# Reshaping a nanobody against a HEPN domain-containing protein

The starting design was a 117-residue nanobody set against a helical face of its target, a HEPN domain-containing protein. All structures and binding changes described here were computed predictions, not measurements.

Target sequence: MKIAQILTAHGLDWAHNLAYNSMLQSCLALMQVHGYRTRGPERHKTAIMFAQSVLGEAWKSRLKRLDRIRRRRHRAVYEVAGLVSEQEATDSISLAIEFSSEILR

Starting nanobody: EVQLVESGGGLVQTGGSLRLSCTASGSLSDLPAAGWYRQVPGTQYELVAGIFFDAIAEYEDSVKGRFTISRDNAKNTLYLQMNSLKPEDTGMYYCAGWSLRERRLSWGQGTQVTVSS

This is the structural model for those sequences.
Amino acid sequence: MKIAQILTAHGLDWAHNLAYNSMLQSCLALMQVHGYRTRGPERHKTAIMFAQSVLGEAWKSRLKRLDRIRRRRHRAVYEVAGLVSEQEATDSISLAIEFSSEILR
Amino acid sequence: EVQLVESGGGLVQTGGSLRLSCTASGSLSDLPAAGWYRQVPGTQYELVAGIFFDAIAEYEDSVKGRFTISRDNAKNTLYLQMNSLKPEDTGMYYCAGWSLRERRLSWGQGTQVTVSS
């Protein structure tokens, strides 16, 4: 496998993971603004569930997509280069932009 | 096509500091996910640090507390401040950015960082 192909595959996975982690941080920030914190192995699930409980119908679809990404990462035992398509990276980055710009408004 | 150009590499002694710069040919704001890779001799490529547009930076565990990624959209530049450098940080450092418009990763030619004992 050429070096350029390896770095490209890692780049898609990396961009997807960075976008995902950004969305999780937005949900955690929302919890903190409401006076709550979470710890432990389920903290990311808890943060998404909290956001679902306090945000209205306009956010339901976006939080469902975020939770699907979380569940998919849990089913993957470890990160594997090349599993994230260009479309998946595009979708997760676009979604993360919505979270970062809109969730606390 | 976005082109990325790294600079700031060089030779430094253990405990020293370097600041890497990465300038984009297009707007850096069109690269919502941007960061730095490195290849340490004898290892695979690894992500060193990443930053998302308006979001928190993330770091590889071995560089946390020593390296800081930042972006300056006005200067169209991504930075990696590397402090407390160790010989194991020696490697080729690549700037990388994922373009939302082009739906692909762009990266530069790399800049060599060498940390002597």

Residues are numbered sequentially along each chain, not by an antibody scheme.

In CDR2, Phe52 lay across target Leu18, Ala19, Ser22, Ala96 and Ile97, while the binder's Glu58 hydrogen-bonded to target Asn21. CDR3 placed Trp98 against target Leu12, Ala15, Ala89 and Ile93, and CDR1 rested Pro32 on that same isoleucine. The framework took part too, with Tyr37, Tyr45 and Trp107 gathered around target Leu7.

## 1. Arg103Gln

In the Arg103Gln mutant, predicted recognition of the target was intact. The CDR3 arginine had hydrogen-bonded to target Gln87, whereas the shorter, neutral glutamine leaned on target Thr90. Neither that bond nor the positive charge seemed essential. With no clear gain, the starting design remained the running best.

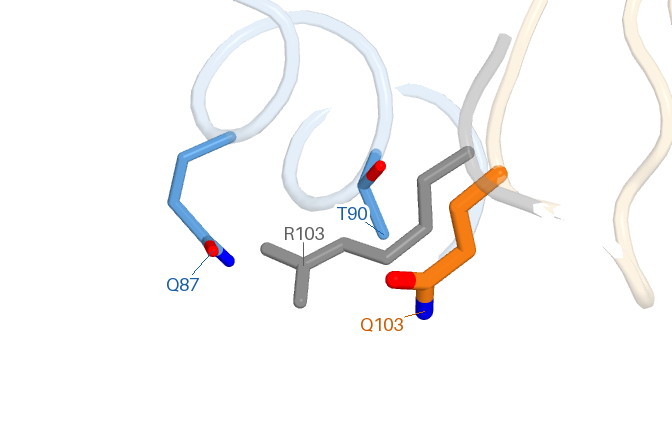
Arg103Gln, with the old side chain in gray, the new one in orange, and target Gln87 and Thr90 in blue. These views use one predicted model apiece and draw its polar contacts as dashes; the discussion ignores those that don't recur across predictions.

## 2. Phe52Ile

With Phe52Ile, the binder's modelled hold on the target loosened. Isoleucine kept this CDR2 position in touch with target Leu18, Ala19 and Ser22 but lost Ala96 and Ile97. New contacts from binder Phe53 to target Ser100 and binder Trp98 to target Glu86 did not compensate. The site probably needed the reach of a ring to bridge both helices, and phenylalanine stayed.

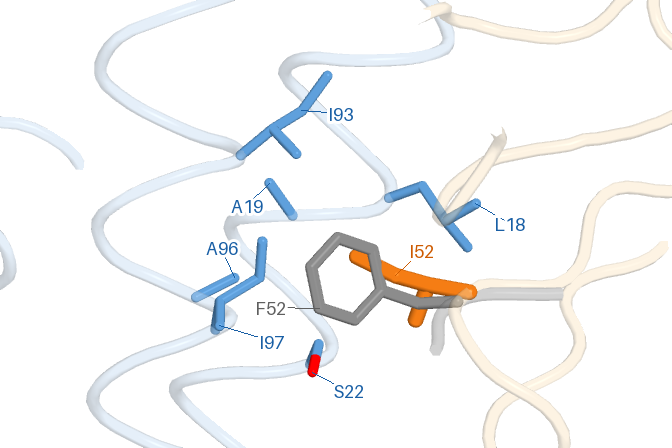
Phe52Ile among target Leu18, Ala19, Ser22, Ile93, Ala96 and Ile97.

## 3. Phe52Tyr and Phe53Leu

When the binder took on Phe52Tyr and Phe53Leu, its predicted engagement with the target was impaired. The mutant could not be placed reliably, so its contacts were unknown. Binder Phe52 had occupied a largely nonpolar patch, while its neighbour Phe53 had made no consistent contact. Burying a hydroxyl in that patch may have been costly, but the two effects could not be separated. Neither substitution was kept.

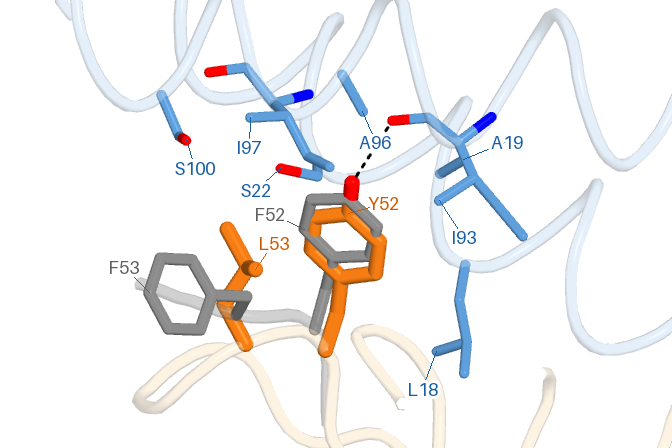
Phe52Tyr and Phe53Leu, with target residues including Leu18, Ser22, Ile97 and Ser100.

## 4. Asp54Ser

Carrying Asp54Ser, the nanobody was expected to bind much like the running best. Neither aspartate nor serine engaged the target steadily from this CDR2 position, which may be why removing the charge mattered little. Elsewhere, binder Trp107 picked up target Thr8. The substitution was set aside.

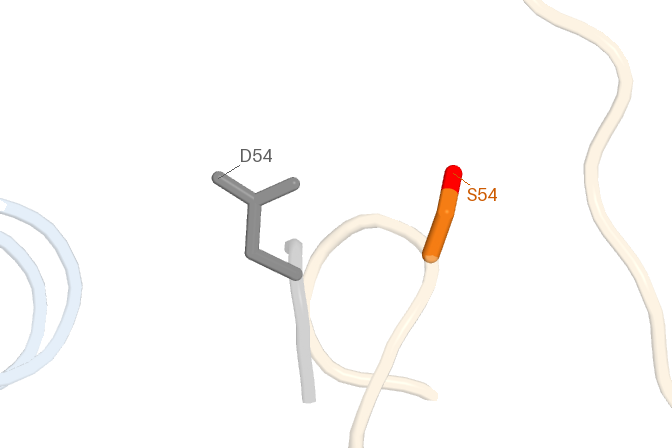
Asp54Ser, with the old binder laid onto the new pose and no target residue near enough to draw.

## 5. Ile56Leu

After Ile56Leu, the complex was predicted to form about as readily as before. Moving the side chain's branch point shifted this CDR2 residue from target Gln25 to Leu18, Asn21 and Ser22. Binder Tyr94 also met target Leu7, and binder Arg103 met target Thr90. Touching more of the target did not in itself make a better design, and isoleucine stayed.

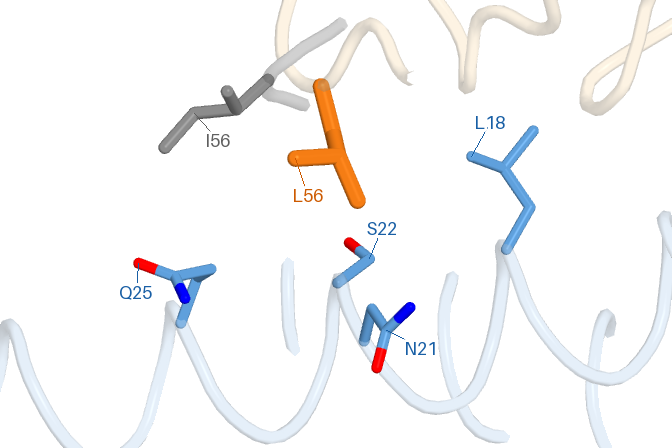
Ile56Leu beside target Leu18, Asn21, Ser22 and Gln25.

## 6. Gly35Ile and Ile51Ala

The mutant with Gly35Ile and Ile51Ala performed on par with the running best in the predictions. In CDR1, Gly35 had only grazed target Trp14, and isoleucine now settled against both Trp14 and Gly11. In CDR2, position 51 skimmed target Leu18 before and after.

Binder Tyr37 exchanged its hydrogen bond to the backbone of target His10 for one to that of Leu7, and binder Glu58 lost its packing against target Asn21. There was evidently room for a side chain at position 35, but the pair brought no net benefit and was dropped.

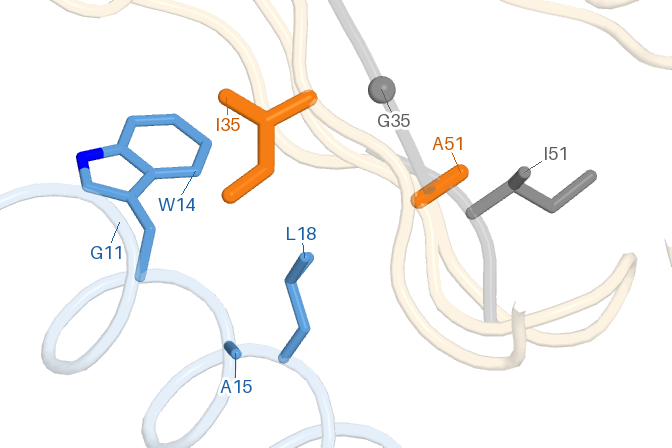
Gly35Ile and Ile51Ala with target Gly11, Trp14, Ala15 and Leu18.

## 7. Gly50Tyr

In the Gly50Tyr mutant, computed recognition of the target was poorer. The CDR2 glycine had sat just within reach of target Trp14 and Leu18. No dependable arrangement emerged for the tyrosine mutant, so crowding by the bulky ring was only a plausible explanation. Glycine was retained.

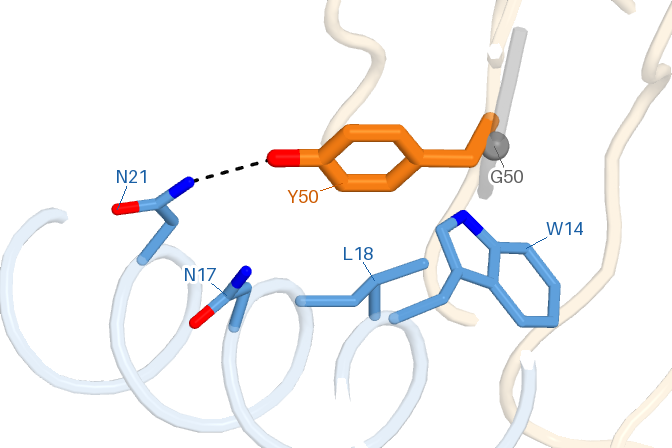
Gly50Tyr near target Trp14, Asn17, Leu18 and Asn21.

## 8. Arg103Leu

With Arg103Leu, the binder's predicted grip slackened. Leucine gave up the hydrogen bond to target Gln87 and merely brushed Glu86 and Thr90. Binder Trp98 also lost target Ala15, though new packing appeared elsewhere. Since glutamine had shed the same bond harmlessly, the likelier problem was a greasy side chain in polar surroundings with little to bury against. The running best was unchanged.

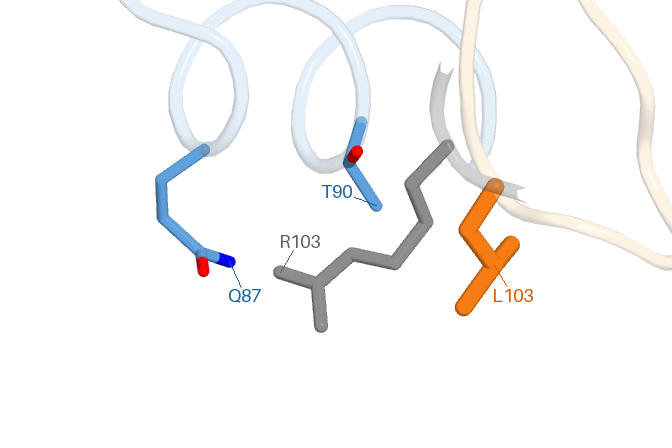
Arg103Leu alongside target Gln87 and Thr90.

## 9. Glu58Asp

When the binder took on Glu58Asp, its modelled engagement was preserved. Aspartate, shorter by one methylene, still hydrogen-bonded to target Asn21 but no longer pressed against it or Leu18. That packing appeared dispensable, while the value of the bond itself went untested. Glutamate stayed.

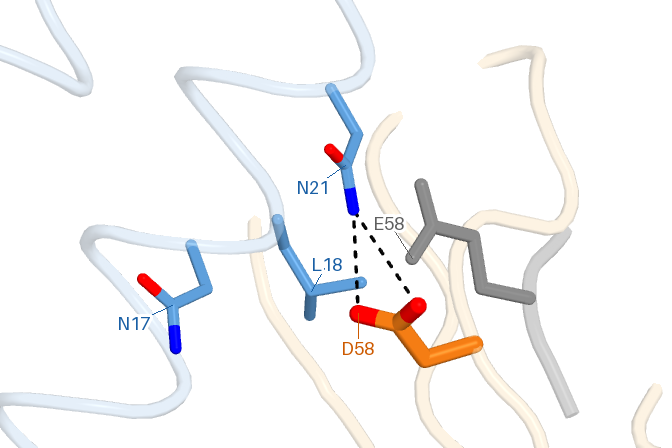
Glu58Asp with target Asn17, Leu18 and Asn21.

## 10. Pro32Leu and Leu100Met

Carrying Pro32Leu and Leu100Met, the nanobody was predicted to be a weaker binder than the running best. Pro32 in CDR1 had rested on target Ile93, and Leu100 in CDR3 on target Thr90. Both replacements were more flexible and might have unsettled the loops, but the mutant's placement was too uncertain for contacts to explain the loss. Both were discarded.

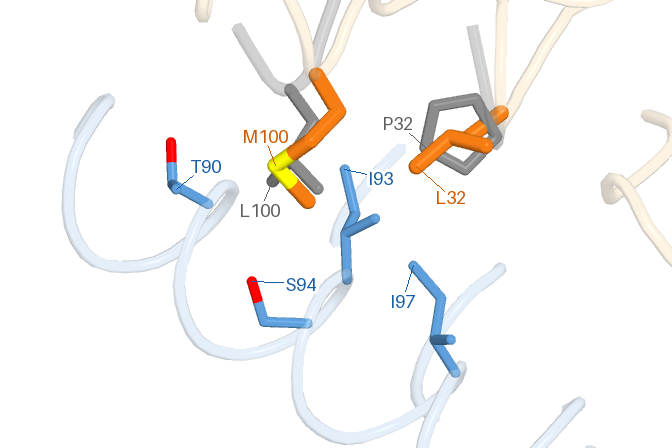
Pro32Leu and Leu100Met near target Thr90, Ile93, Ser94 and Ile97.

## 11. Gly35Phe and Ile56His

After Gly35Phe and Ile56His, the complex was expected to form more readily. Where glycine had hardly reached target Trp14, phenylalanine covered Gly11, Trp14, Ala15 and Leu18. The small glycine and alanine on that helix plausibly left a hollow for the ring. Binder position 56 moved from target Gln25 to Asn21, a reasonable partner for a polar histidine.

Elsewhere, binder Asp54 gained a hydrogen bond to target Ser22, and binder Tyr37 again switched from the backbone of target His10 to that of Leu7. Neither substitution was tried alone, so the credit belonged to the pair, and both entered the running best.

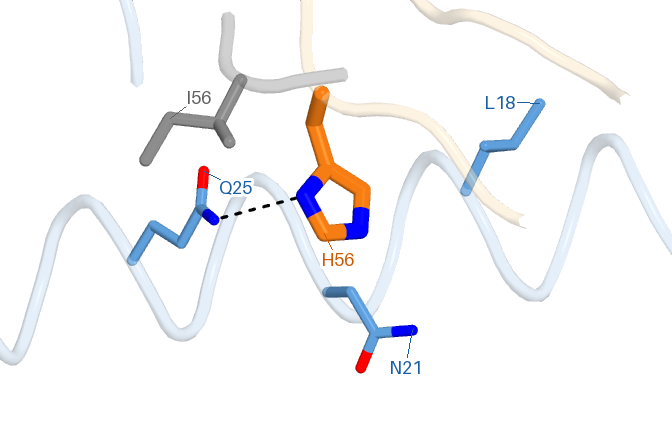
Ile56His beside target Leu18, Asn21 and Gln25.

## 12. Trp98Phe

Against the target, the Trp98Phe mutant was computed to perform far better than the running best. In that design, the CDR3 tryptophan had contacted target Leu12, Glu86 and Ile93. Phenylalanine held on to Leu12 and Ile93 and traded Glu86 for Ala89 and Thr90.

The smaller, wholly nonpolar ring probably seated more snugly between the helices. The surrounding interface adjusted too: binder Pro32 reached target Ile97 and binder Leu105 shifted from target Leu7 to Thr8, although binder Tyr37 lost its bond to the Leu7 backbone. Phe98 was carried forward.

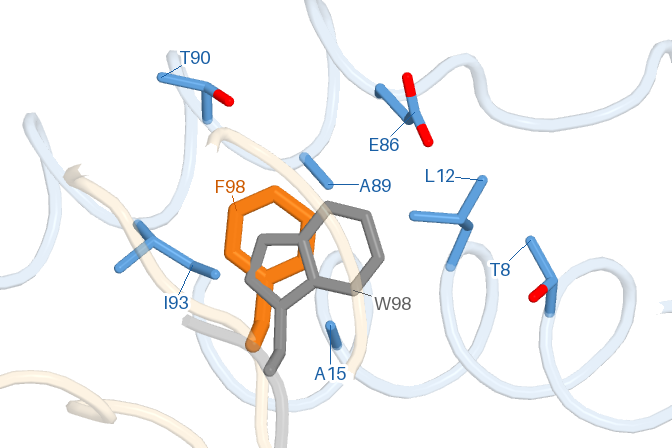
Trp98Phe among target residues including Leu12, Glu86, Ala89, Thr90 and Ile93.

## 13. Phe53Leu and Arg103Glu

In the mutant combining Phe53Leu and Arg103Glu, predicted recognition was better. Binder Phe53 had by now come to lie on target Ile97 and Ser100, and leucine kept only a glancing touch on Ile97. Glutamate at position 103 retained arginine's contact with target Thr90 but not its bond to Gln87. Binder Ala33 gained target Ile93, while binder Trp107 lost target Ala4.

These contacts did not readily explain the gain, and neither substitution could be singled out. Both joined the running best.

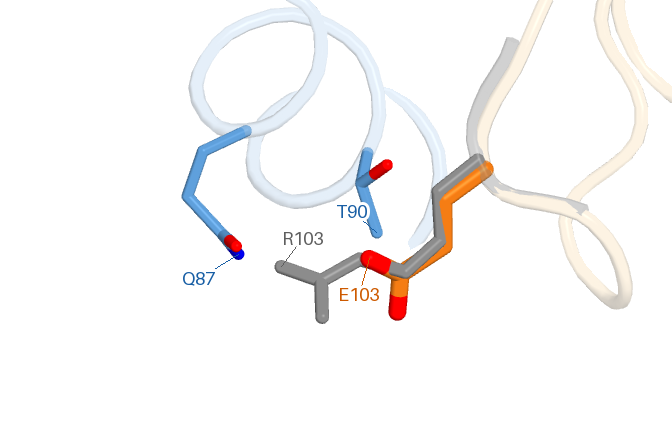
Arg103Glu next to target Gln87 and Thr90.

## 14. Ala34Pro and Phe98Val

With Ala34Pro and Phe98Val, the modelled hold on the target loosened sharply. Binder Phe98 had spanned target Leu12, Glu86, Ala89, Thr90 and Ile93, of which valine reached only Ile93. Position 34 in CDR1 stayed in faint contact with target Leu18, but binder Ala33 lost target Ala15.

Valine probably left the ring's site underfilled, although proline may also have strained the backbone. A new hydrogen bond from the backbone of binder Leu105 to target Glu86 did not rescue the pair, which was rejected.

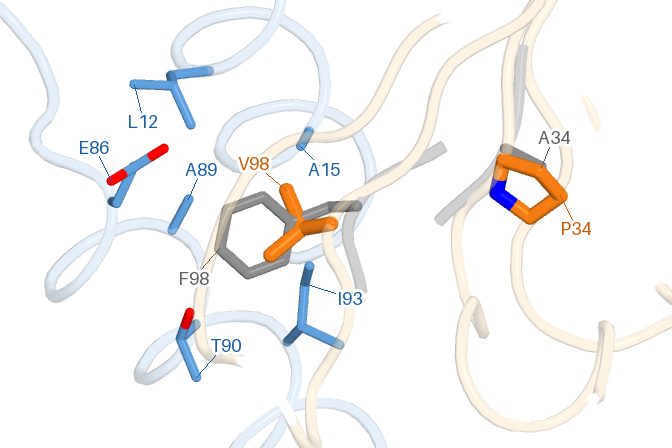
Phe98Val and Ala34Pro with target Leu12, Ala15, Glu86, Ala89, Thr90 and Ile93.

## 15. Pro32Gly

When the binder took on Pro32Gly, its expected engagement suffered. The proline ring had nestled against target Ile93 and Ile97, whereas glycine scarcely met Ile93, and neighbouring binder Ala33 lost that residue too. The substitution removed nonpolar surface and probably made CDR1 floppier. Proline stayed.

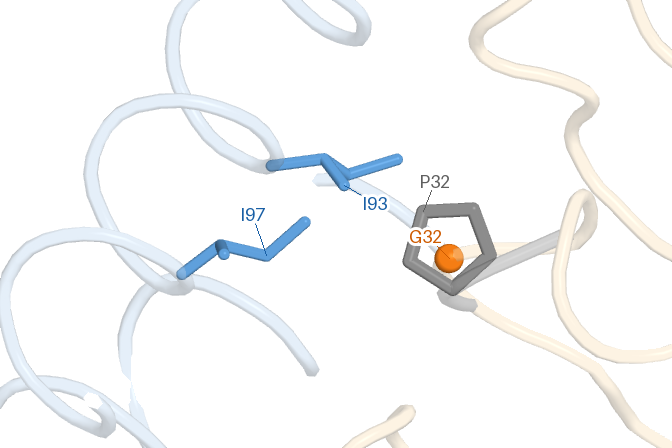
Pro32Gly opposite target Ile93 and Ile97.

## 16. Phe52Tyr and Leu100Ile

Carrying Phe52Tyr and Leu100Ile, the nanobody was predicted to bind far more weakly than the running best. Tyrosine kept most of phenylalanine's partners and hydrogen-bonded to the backbone of target Ile93, but lost Ile97. Isoleucine at binder position 100 kept target Ile93 and lost Thr90. Binder Pro32, Ala33 and Asp54 also gave up packing along that helix.

Accommodating the hydroxyl may have cost more than its bond returned. That reading fitted both mutants containing Tyr52, though each carried a second substitution. The pair was not kept.

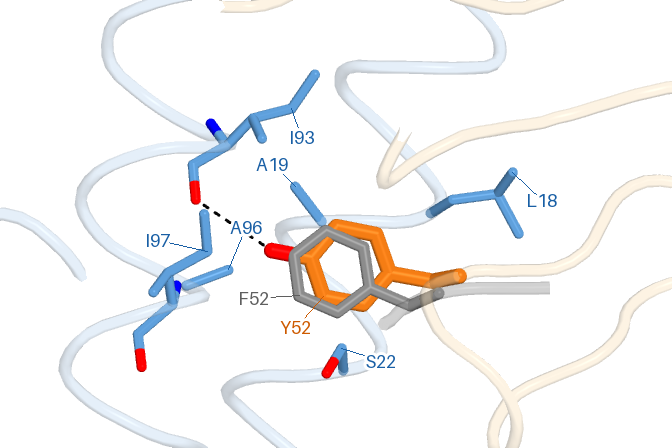
Phe52Tyr amid target Leu18, Ala19, Ser22, Ile93, Ala96 and Ile97.

## 17. Pro32Gly and Gly50Gln

After Pro32Gly and Gly50Gln, the complex was computed to form less readily. Glycine again surrendered proline's packing against target Ile93 and Ile97. Glutamine at position 50 made firmer contact with target Leu18, but binder Asp54 lost target Ser22 and Ser100, and binder Ala33 lost target Ile93. Pro32Gly had been harmful alone, so the result showed only that glutamine failed to make up for it. Neither was adopted.

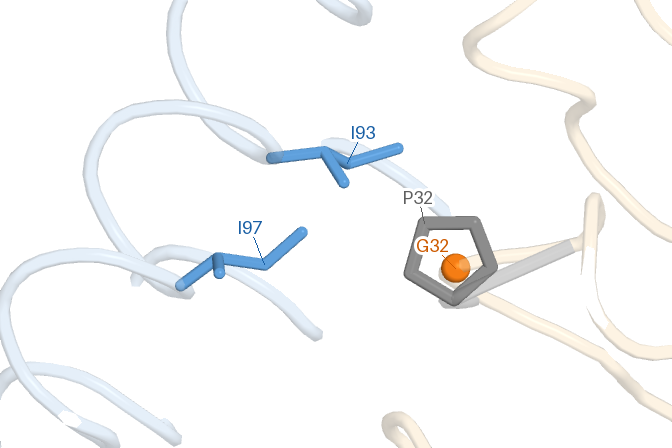
Pro32Gly shown with target Ile93 and Ile97.

## The resulting design

The overall best was mutant 13, which carried Gly35Phe, Phe53Leu, Ile56His, Trp98Phe and Arg103Glu. It was predicted to bind far better than the starting design, and its interface was modelled with confidence.

Final nanobody: EVQLVESGGGLVQTGGSLRLSCTASGSLSDLPAAFWYRQVPGTQYELVAGIFLDAHAEYEDSVKGRFTISRDNAKNTLYLQMNSLKPEDTGMYYCAGFSLREERLSWGQGTQVTVSS

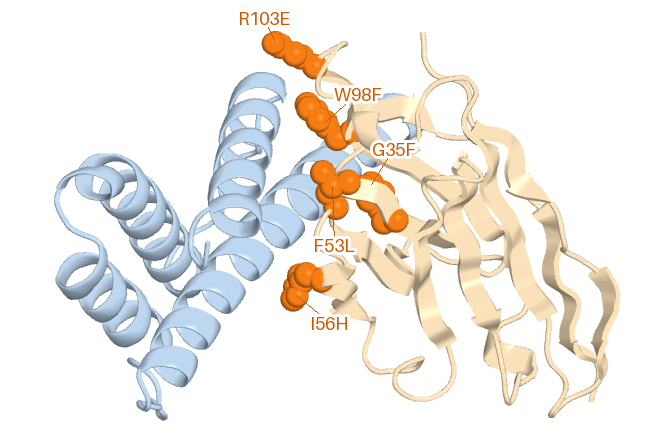
The whole final complex, with the target in pale blue, the binder in pale orange and the side chains that differ from the start as orange spheres.

## What this target wants from a binder

The predictions favored phenylalanine rings fitted to a largely nonpolar helical surface. Binder Phe52 bridged target Leu18 and Ile97, and binder Phe98 bridged target Leu12 and Ile93, where it far outdid tryptophan. Binder Phe35 covered target Gly11, Trp14 and Ala15, though its benefit was seen only together with binder His56.

Around those rings, the predictions favored proline at binder position 32, against target Ile93 and Ile97, and a polar side chain at 103, where arginine, glutamine and glutamate were all accepted. Either acidic residue served at 58 to bond with target Asn21.

The substitutions to avoid, on these predictions, were isoleucine at 52, glycine at 32, tyrosine at 50 and leucine at 103. Tyrosine at 52 and valine at 98 were also suspect, on the evidence of paired substitutions only. Overall, the fit of the nonpolar side chains appeared to matter more than adding hydrogen bonds.